Mutating a minibinder against a phage T4 protein

The target is the uncharacterized 17.1 kDa protein in the Gp30-rIII intergenic region of Enterobacteria phage T4.

Target sequence: MSELEIRSNFRWPSCALSNFAQWPFVMDGIQFGGLEGFLQGCKVKNVEQQRRIFGLSGLAAQQAGRSYARAQDRGTLFWLGVPFSRYSPAWKELYTNAYFEAAIQNKGFRDALQASKGKVLKHSIASGLTKDDTILTEAEFIDVLNLLRDSL

Starting binder sequence: MSDEELIKELEEVAEEYRKKYGDIEIELVEPGLFAIKLKGKISEEEAEEMVDKMAEKIIAANSDVNVLIIFPINRLYVLFRLK

Predicted starting complex, target first:
């Protein structure tokens, strides 16, 4: 069984499956620049700043969210000002919805998922990070991509 | 039967459930791929019933179909991939 390592600077389809990929989407009336903007924005309590970060993608989104991870309780996320636990089922529901909306709204993302069929997905740069270290572990990321790939 | 005509058939099935479960969104994502989204609670039994009726419409239209039902908490996503 061949492997596909997912990284933003690798060849297609790897780069297209990375959270850095620019797959804009609308969810719950909110405009997202991509999945990285969604993920980083969820760290942010202030609603205006959260919406701004949601609209970013790639490196810009990552950099905007970096300081929030260090200044806030790592186990608490926010949705439009409402706190919730990173460890809760609500988080899994929310990010699963975001990934599906990104895939439904972006043919390029769906094409990359199709091209990845038959390969074992890996994201080794996040290997060894726990739920205490990151809001989305390698396992969480790969599991949702596999669900999308099997669904589409 | 065209994908657009199948949308109409699927909308007819969905209408039976909208009175109880609210808005059900049906989208032709791309040729041969349909997404059904419901925000709100639906039992697995009723969701499977709706999906079975929709699949019957697709099969009657000479298409084999792959179906996936996804139950994120408080939501339902259904995907139909026509062969």
């Amino acid at each position: 069984m061949s492997e596909l390592e997912i990284r933003s600077n690798f060849r297609w389809p790897s780069c297209a499956l990375s959270n850095f990929a620019q797959w804009p989407f609308v969810m719950d009336g909110i405009q997202f620049g991509g999945l990285e903007g969604f993920l980083q924005g969820c760290k942010v309590k202030n609603v205006e700043q959260q919406r701004r970060i949601f609209g970013l993608s790639g490196l810009a989104a990552q950099q905007a969210g970096r300081s929030y991870a260090r200044a806030q309780d790592r186990g608490t996320l926010f949705w439009l000002g409402v706190p919730f636990s990173r460890y809760s089922p609500a988080w899994k529901e929310l990010y699963t919805n975001a990934y599906f909306e990104a895939a439904i709204q972006n043919k390029g993302f769906r094409d990359a998922l199709q091209a990845s069929k038959g390969k074992v997905l890996k994201h080794s740069i996040a290997s060894g990070l726990t739920k205490d270290d990151t809001i989305l572990t390698e396992a969480e990321f790969i599991d949702v991509l596999n669900l999308l790939r099997d669904s589409l | 039967m065209s994908d657009e005509e199948l949308i109409k058939e699927l909308e007819e099935v969905a209408e039976e459930y909208r009175k109880k479960y609210g808005d059900i969104e049906i989208e032709l994502v791309e040729p041969g791929l349909f997404a059904i989204k419901l925000k709100g609670k639906i039992s697995e039994e009723e969701a499977e019933e709706m999906v079975d009726k929709m699949a019957e419409k697709i099969i009657a239209a000479n298409s084999d179909v792959n179906v996936l039902i996804i139950f994120p908490i408080n939501r339902l996503y259904v995907l139909f991939r026509l062969k």

Every structure and binding effect described here is computed, not measured.

1. The binder's Leu79, on strand 4, rests against target Ser151. What happens when Leu79→Val shortens it? Prediction: binding is about the same, and the starting design remains the running best. Valine meets target Phe100 instead, and contacts gained and lost elsewhere may cancel out.

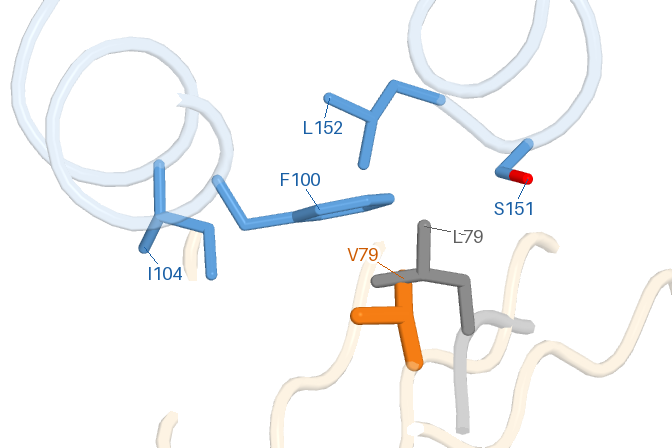
Leu79→Val with target Phe100, Ile104, Ser151 and Leu152, showing the old side chain in gray, the new in orange and target residues in blue. Here and below, any dashes link polar atoms that lie close in one sampled model; the text counts only contacts that most of the models share.

2. On binder strand 2, Lys37 and Lys39 form salt bridges with target Glu101 and Asp28, respectively. What do the rings of Lys37→Tyr and Lys39→His do in their place? Prediction: affinity is essentially unchanged, and neither mutation is kept. The variant cannot be placed reliably on the target, so contacts offer no explanation.

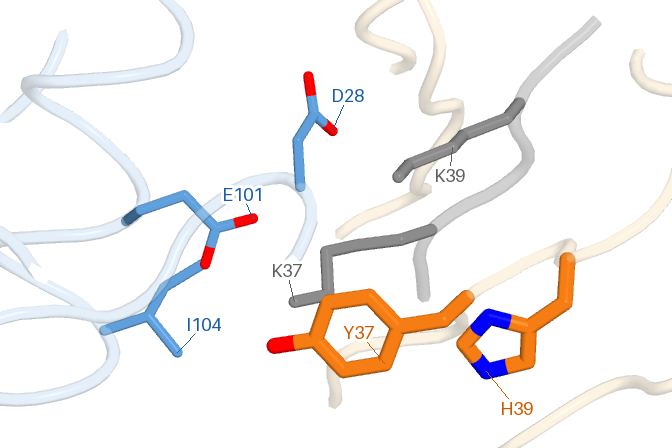
Lys37→Tyr and Lys39→His with target Asp28, Glu101 and Ile104.

3. Binder Ile70, on strand 3, touches target Phe100, while Ile73, in the following loop, lies against target Pro89 and Glu93. How does the polar pair Ile70→Asn and Ile73→Thr fare? Prediction: binding is stronger, making this the running best. Asn70 hydrogen-bonds to target Asn97, and Thr73 has no lasting partner. Polar groups may suit this partly polar stretch of helix, but the two effects cannot be separated.

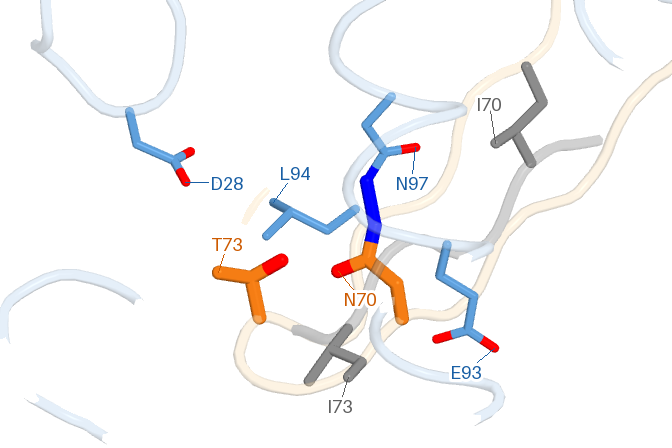
Ile70→Asn and Ile73→Thr with target Glu93, Leu94 and Asn97, the old binder overlaid on the new pose.

4. Val29, on binder strand 1, contacts target Ile104 and Arg110; the binder's loop residue Asp64 has no regular partner. What follows from Val29→Asp with Asp64→Asn? Prediction: affinity falls sharply, and both are discarded. No trustworthy bound arrangement emerges. A charge beside the target's hydrophobic Ile104 is a plausible cause, though neither mutation is tested alone.

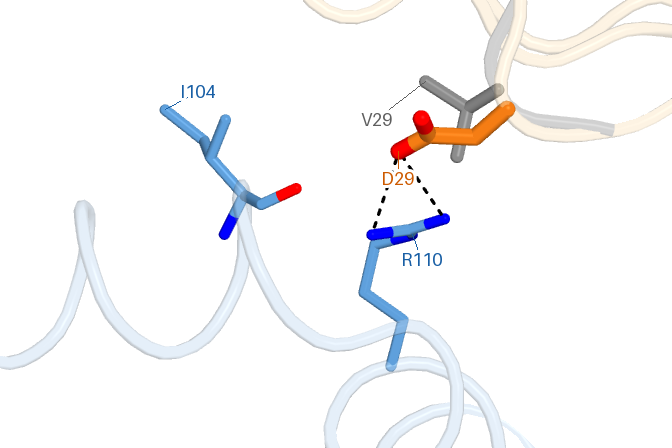
Val29→Asp with target Ile104 and Arg110, the old binder overlaid on the new pose.

5. Binder Leu33, on strand 2, touches the target's last residue, Leu152. What does the extra bulk of Leu33→Phe do? Prediction: binding is weaker, so leucine stays. The ring reaches target Arg110 as well as Leu152, but binder Arg81 loses Leu152, and binder Tyr77 fits less closely against target Asn97 and Glu101. Making room for the ring may disturb the fit elsewhere.

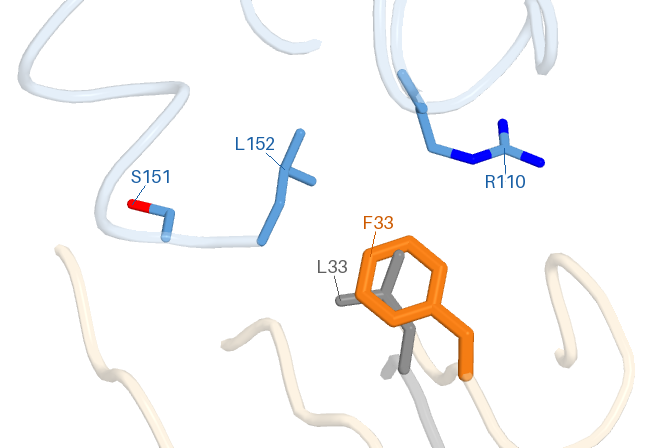
Leu33→Phe with target Arg110, Ser151 and Leu152.

6. Tyr77, on binder strand 4, lies across target Asn97, Phe100, Glu101 and Ile104 and hydrogen-bonds to Glu101. What if Tyr77→Ser removes the ring? Prediction: affinity rises, and the variant becomes the running best. Serine hydrogen-bonds to target Asn97 and still touches Phe100, which binder Lys37 now reaches too. A small side chain may let the binder's sheet settle more comfortably against the target helix.

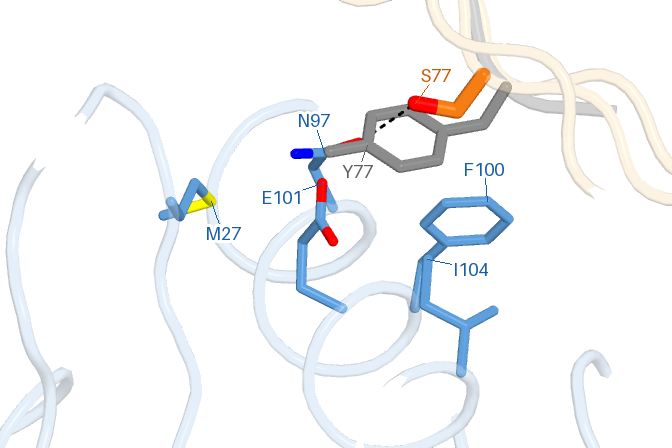
Tyr77→Ser with target Asn97, Phe100, Glu101 and Ile104.

7. Binder Lys37 now leans on target Phe100 and Ile104 while pairing with Glu101. Does Lys37→Arg, which preserves the charge, make a difference? Prediction: binding is slightly stronger, and arginine is carried forward. It retains only the salt bridge, while binder Ala35 picks up target Ile104. Arginine's broad charged group may pair a little better with the glutamate.

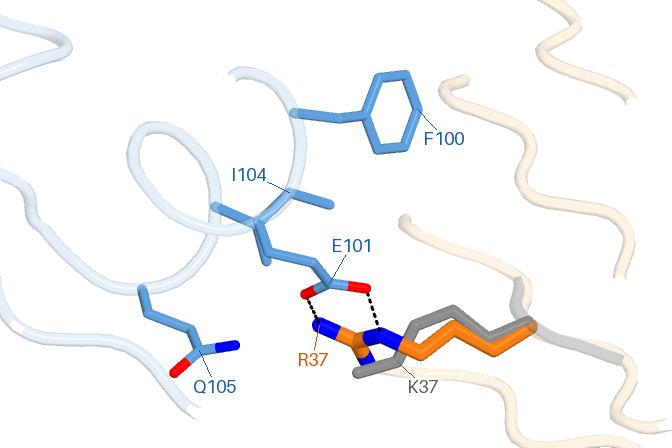
Lys37→Arg with target Phe100, Glu101, Ile104 and Gln105.

8. Binder Asn70 touches target Thr96 and hydrogen-bonds to Asn97; binder Arg75, on strand 4, forms a salt bridge with target Asp28. What comes of Asn70→Gln with Arg75→Asn? Prediction: affinity falls, leaving the running best unchanged. Gln70 contacts target Phe100 without the hydrogen bond, and Asn75 hardly reaches Asp28. Either lost polar interaction could account for the decline.

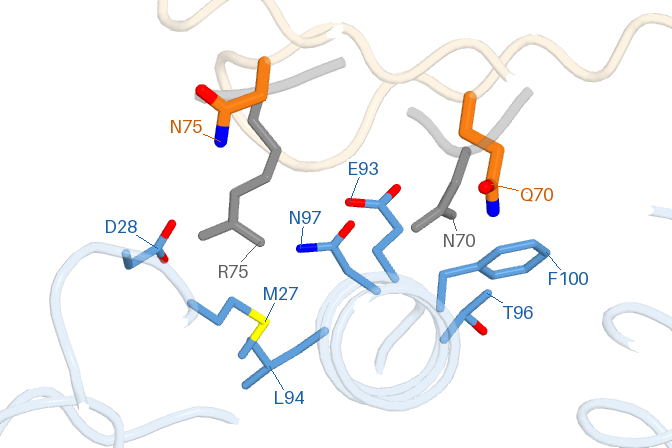
Asn70→Gln and Arg75→Asn with target Asp28, Thr96, Asn97 and Phe100.

9. Binder Leu33 still sits against target Leu152. How does Leu33→Phe behave now that the binder carries Ser77 and Arg37? Prediction: binding is again weaker, and the mutation is dropped. The ring adds target Arg110 as before, but binder Val29 loses target Ile104 and binder Leu68 loses target Ser151. The same result in two backgrounds suggests that phenylalanine is too bulky here.

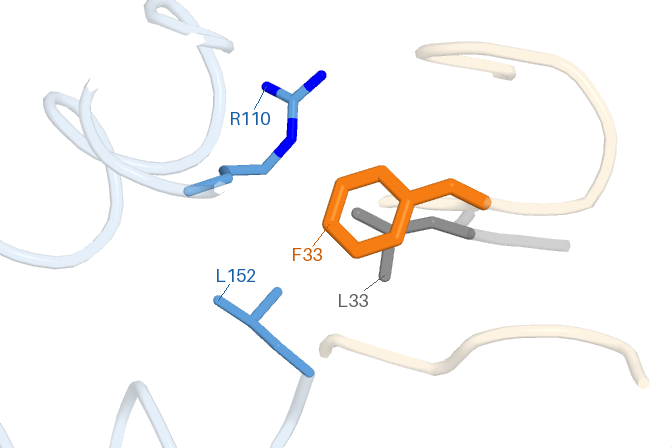
Leu33→Phe with target Arg110 and Leu152.

10. Binder Arg75 pairs its charge with target Asp28. What happens with Arg75→Lys? Prediction: affinity rises, giving a new running best. Lysine keeps the salt bridge and also nestles against Asp28, while binder Asn70 gains a hydrogen bond to the backbone of target Glu93. A closer fit with the charge preserved may explain the gain.

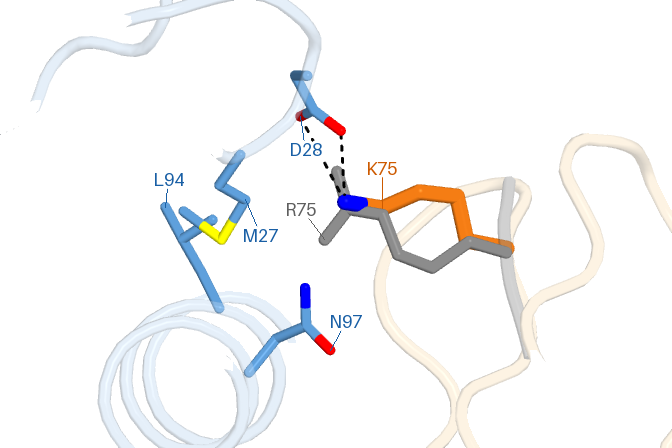
Arg75→Lys with target Met27, Asp28, Leu94 and Asn97.

11. Binder Lys75 engages target Asp28, and binder Leu79 now touches target Phe100, Ser151 and Leu152. What results from combining Lys75→Arg with Leu79→Met? Prediction: binding is stronger, and both enter the running best. Arg75 holds the salt bridge, and Met79 spans target Ile104, Ser151 and Leu152. Since this design differs from variant 7 only at position 79, methionine earns the credit, perhaps because its flexible chain follows the surface better than branched leucine or valine.

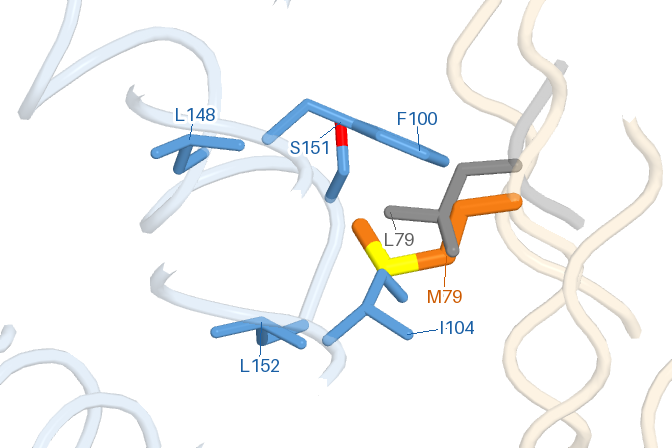
Leu79→Met with target Phe100, Ile104, Ser151 and Leu152.

12. Glu30, on binder strand 1, forms a salt bridge with target Arg110. What is the effect of Glu30→Gln, similar in shape but neutral? Prediction: binding is much weaker, so glutamate stays. Glutamine still hydrogen-bonds to Arg110, but the charge pairing is gone, and binder Leu33 loses its contact with that arginine. The negative charge itself appears to matter.

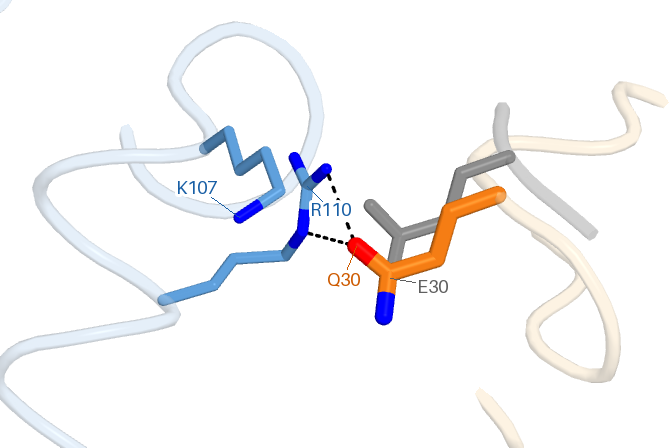
Glu30→Gln with target Lys107 and Arg110.

13. Phe34, on binder strand 2, makes no consistent target contact, whereas binder Asn70 touches target Thr96 and hydrogen-bonds to Asn97. Where do Phe34→Trp and Asn70→Ile lead? Prediction: affinity falls steeply, and neither is kept. Trp34 also lacks a steady partner, Ile70 lies against target Ile104, and binder Val29 loses that same residue. This suggests that the binder has shifted, without showing which mutation is responsible.

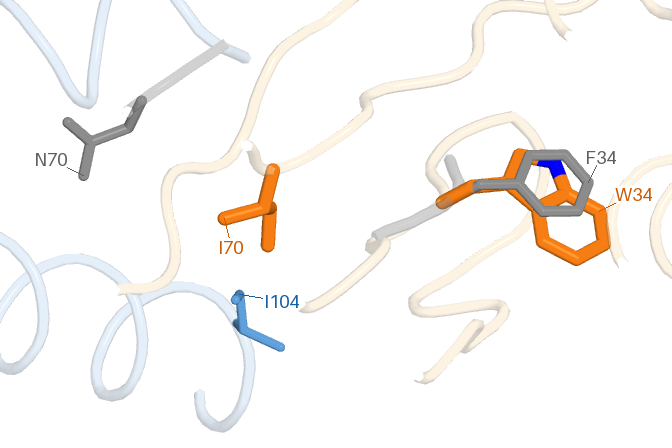
Phe34→Trp and Asn70→Ile with target Ile104, the old binder overlaid on the new pose.

14. Binder Asn70 still meets target Thr96 and Asn97. The binder's loop residue Pro72 rests on target Glu93, and its Val78, on strand 4, grazes target Phe100. What do Asn70→Ile, Pro72→Gly and Val78→Ala do together? Prediction: binding is much stronger, and all three join the running best. Ile70 lies against target Thr96 and Phe100, while Gly72 and Ala78 only brush Glu93 and Phe100, respectively. A more flexible loop or a smaller neighbor may help seat the isoleucine, though no mutation is isolated. The drop in variant 13 could thus reflect Trp34 or the absence of these companions.

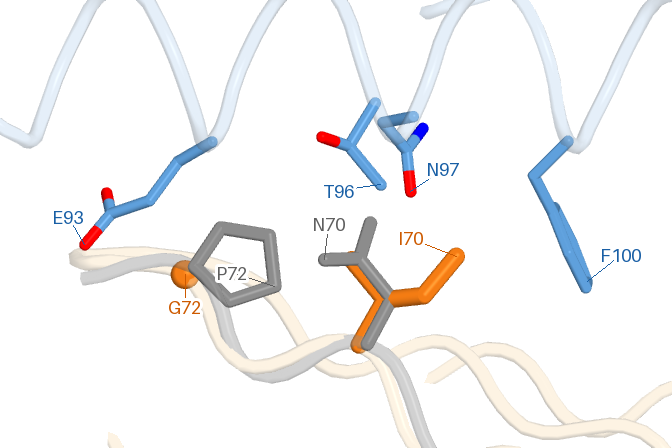
Asn70→Ile and Pro72→Gly with target Glu93, Thr96, Asn97 and Phe100.

15. Binder Ile70 contacts target Thr96 and Phe100, and binder Ser77 hydrogen-bonds to target Asn97 while touching Phe100. How do Ile70→His and Ser77→Gln compare? Prediction: affinity falls, and the running best stands. Both new side chains hydrogen-bond to target Asn97, with His70 also bonding to the target's Glu93 backbone and Gln77 to its Glu101. These bonds may not repay the cost of stripping water from polar groups and fitting more bulk at position 77.

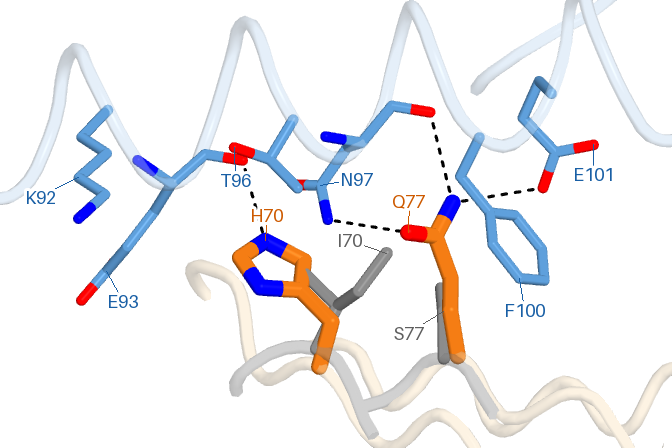
Ile70→His and Ser77→Gln with target Glu93, Thr96, Asn97, Phe100 and Glu101.

The best design overall is variant 14, with much stronger predicted binding than the start and a confidently modelled interface. It carries Lys37→Arg, Pro72→Gly, Ile73→Thr, Tyr77→Ser, Val78→Ala and Leu79→Met; positions 70 and 75 are back to their original residues.

Final binder sequence: MSDEELIKELEEVAEEYRKKYGDIEIELVEPGLFAIRLKGKISEEEAEEMVDKMAEKIIAANSDVNVLIIFGTNRLSAMFRLK

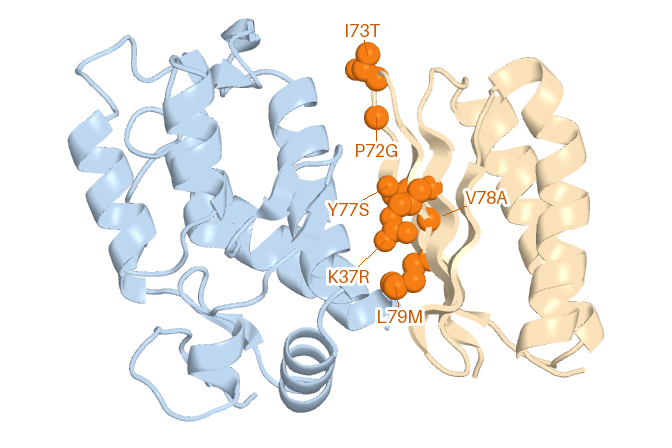
The final complex, with the target in pale blue, the binder in pale orange and side chains that differ from the start as orange spheres.

So what does this target want from a binder? The predictions favor nonpolar, nonaromatic side chains over its hydrophobic surface: binder Ile70 on target Phe100, binder Val29 and Ala35 on target Ile104, binder Leu68 on target Leu147, and binder Leu33 and Met79 on target Leu152. Around that patch they favor complementary charges, most clearly binder Glu30 opposite target Arg110, along with binder Arg37 opposite target Glu101. Binder position 75 favors a positive residue facing target Asp28, with lysine ahead of arginine in the direct comparison.

They also favor a small polar serine at binder position 77, beside target Asn97. The binder's Ile70, Gly72, Thr73 and Ala78 are supported only in combinations. The predictions argue against neutralizing binder position 30 or placing phenylalanine at 33 and, less certainly, against aspartate at 29, tryptophan at 34 or larger polar residues at 70 and 77, even where these add hydrogen bonds.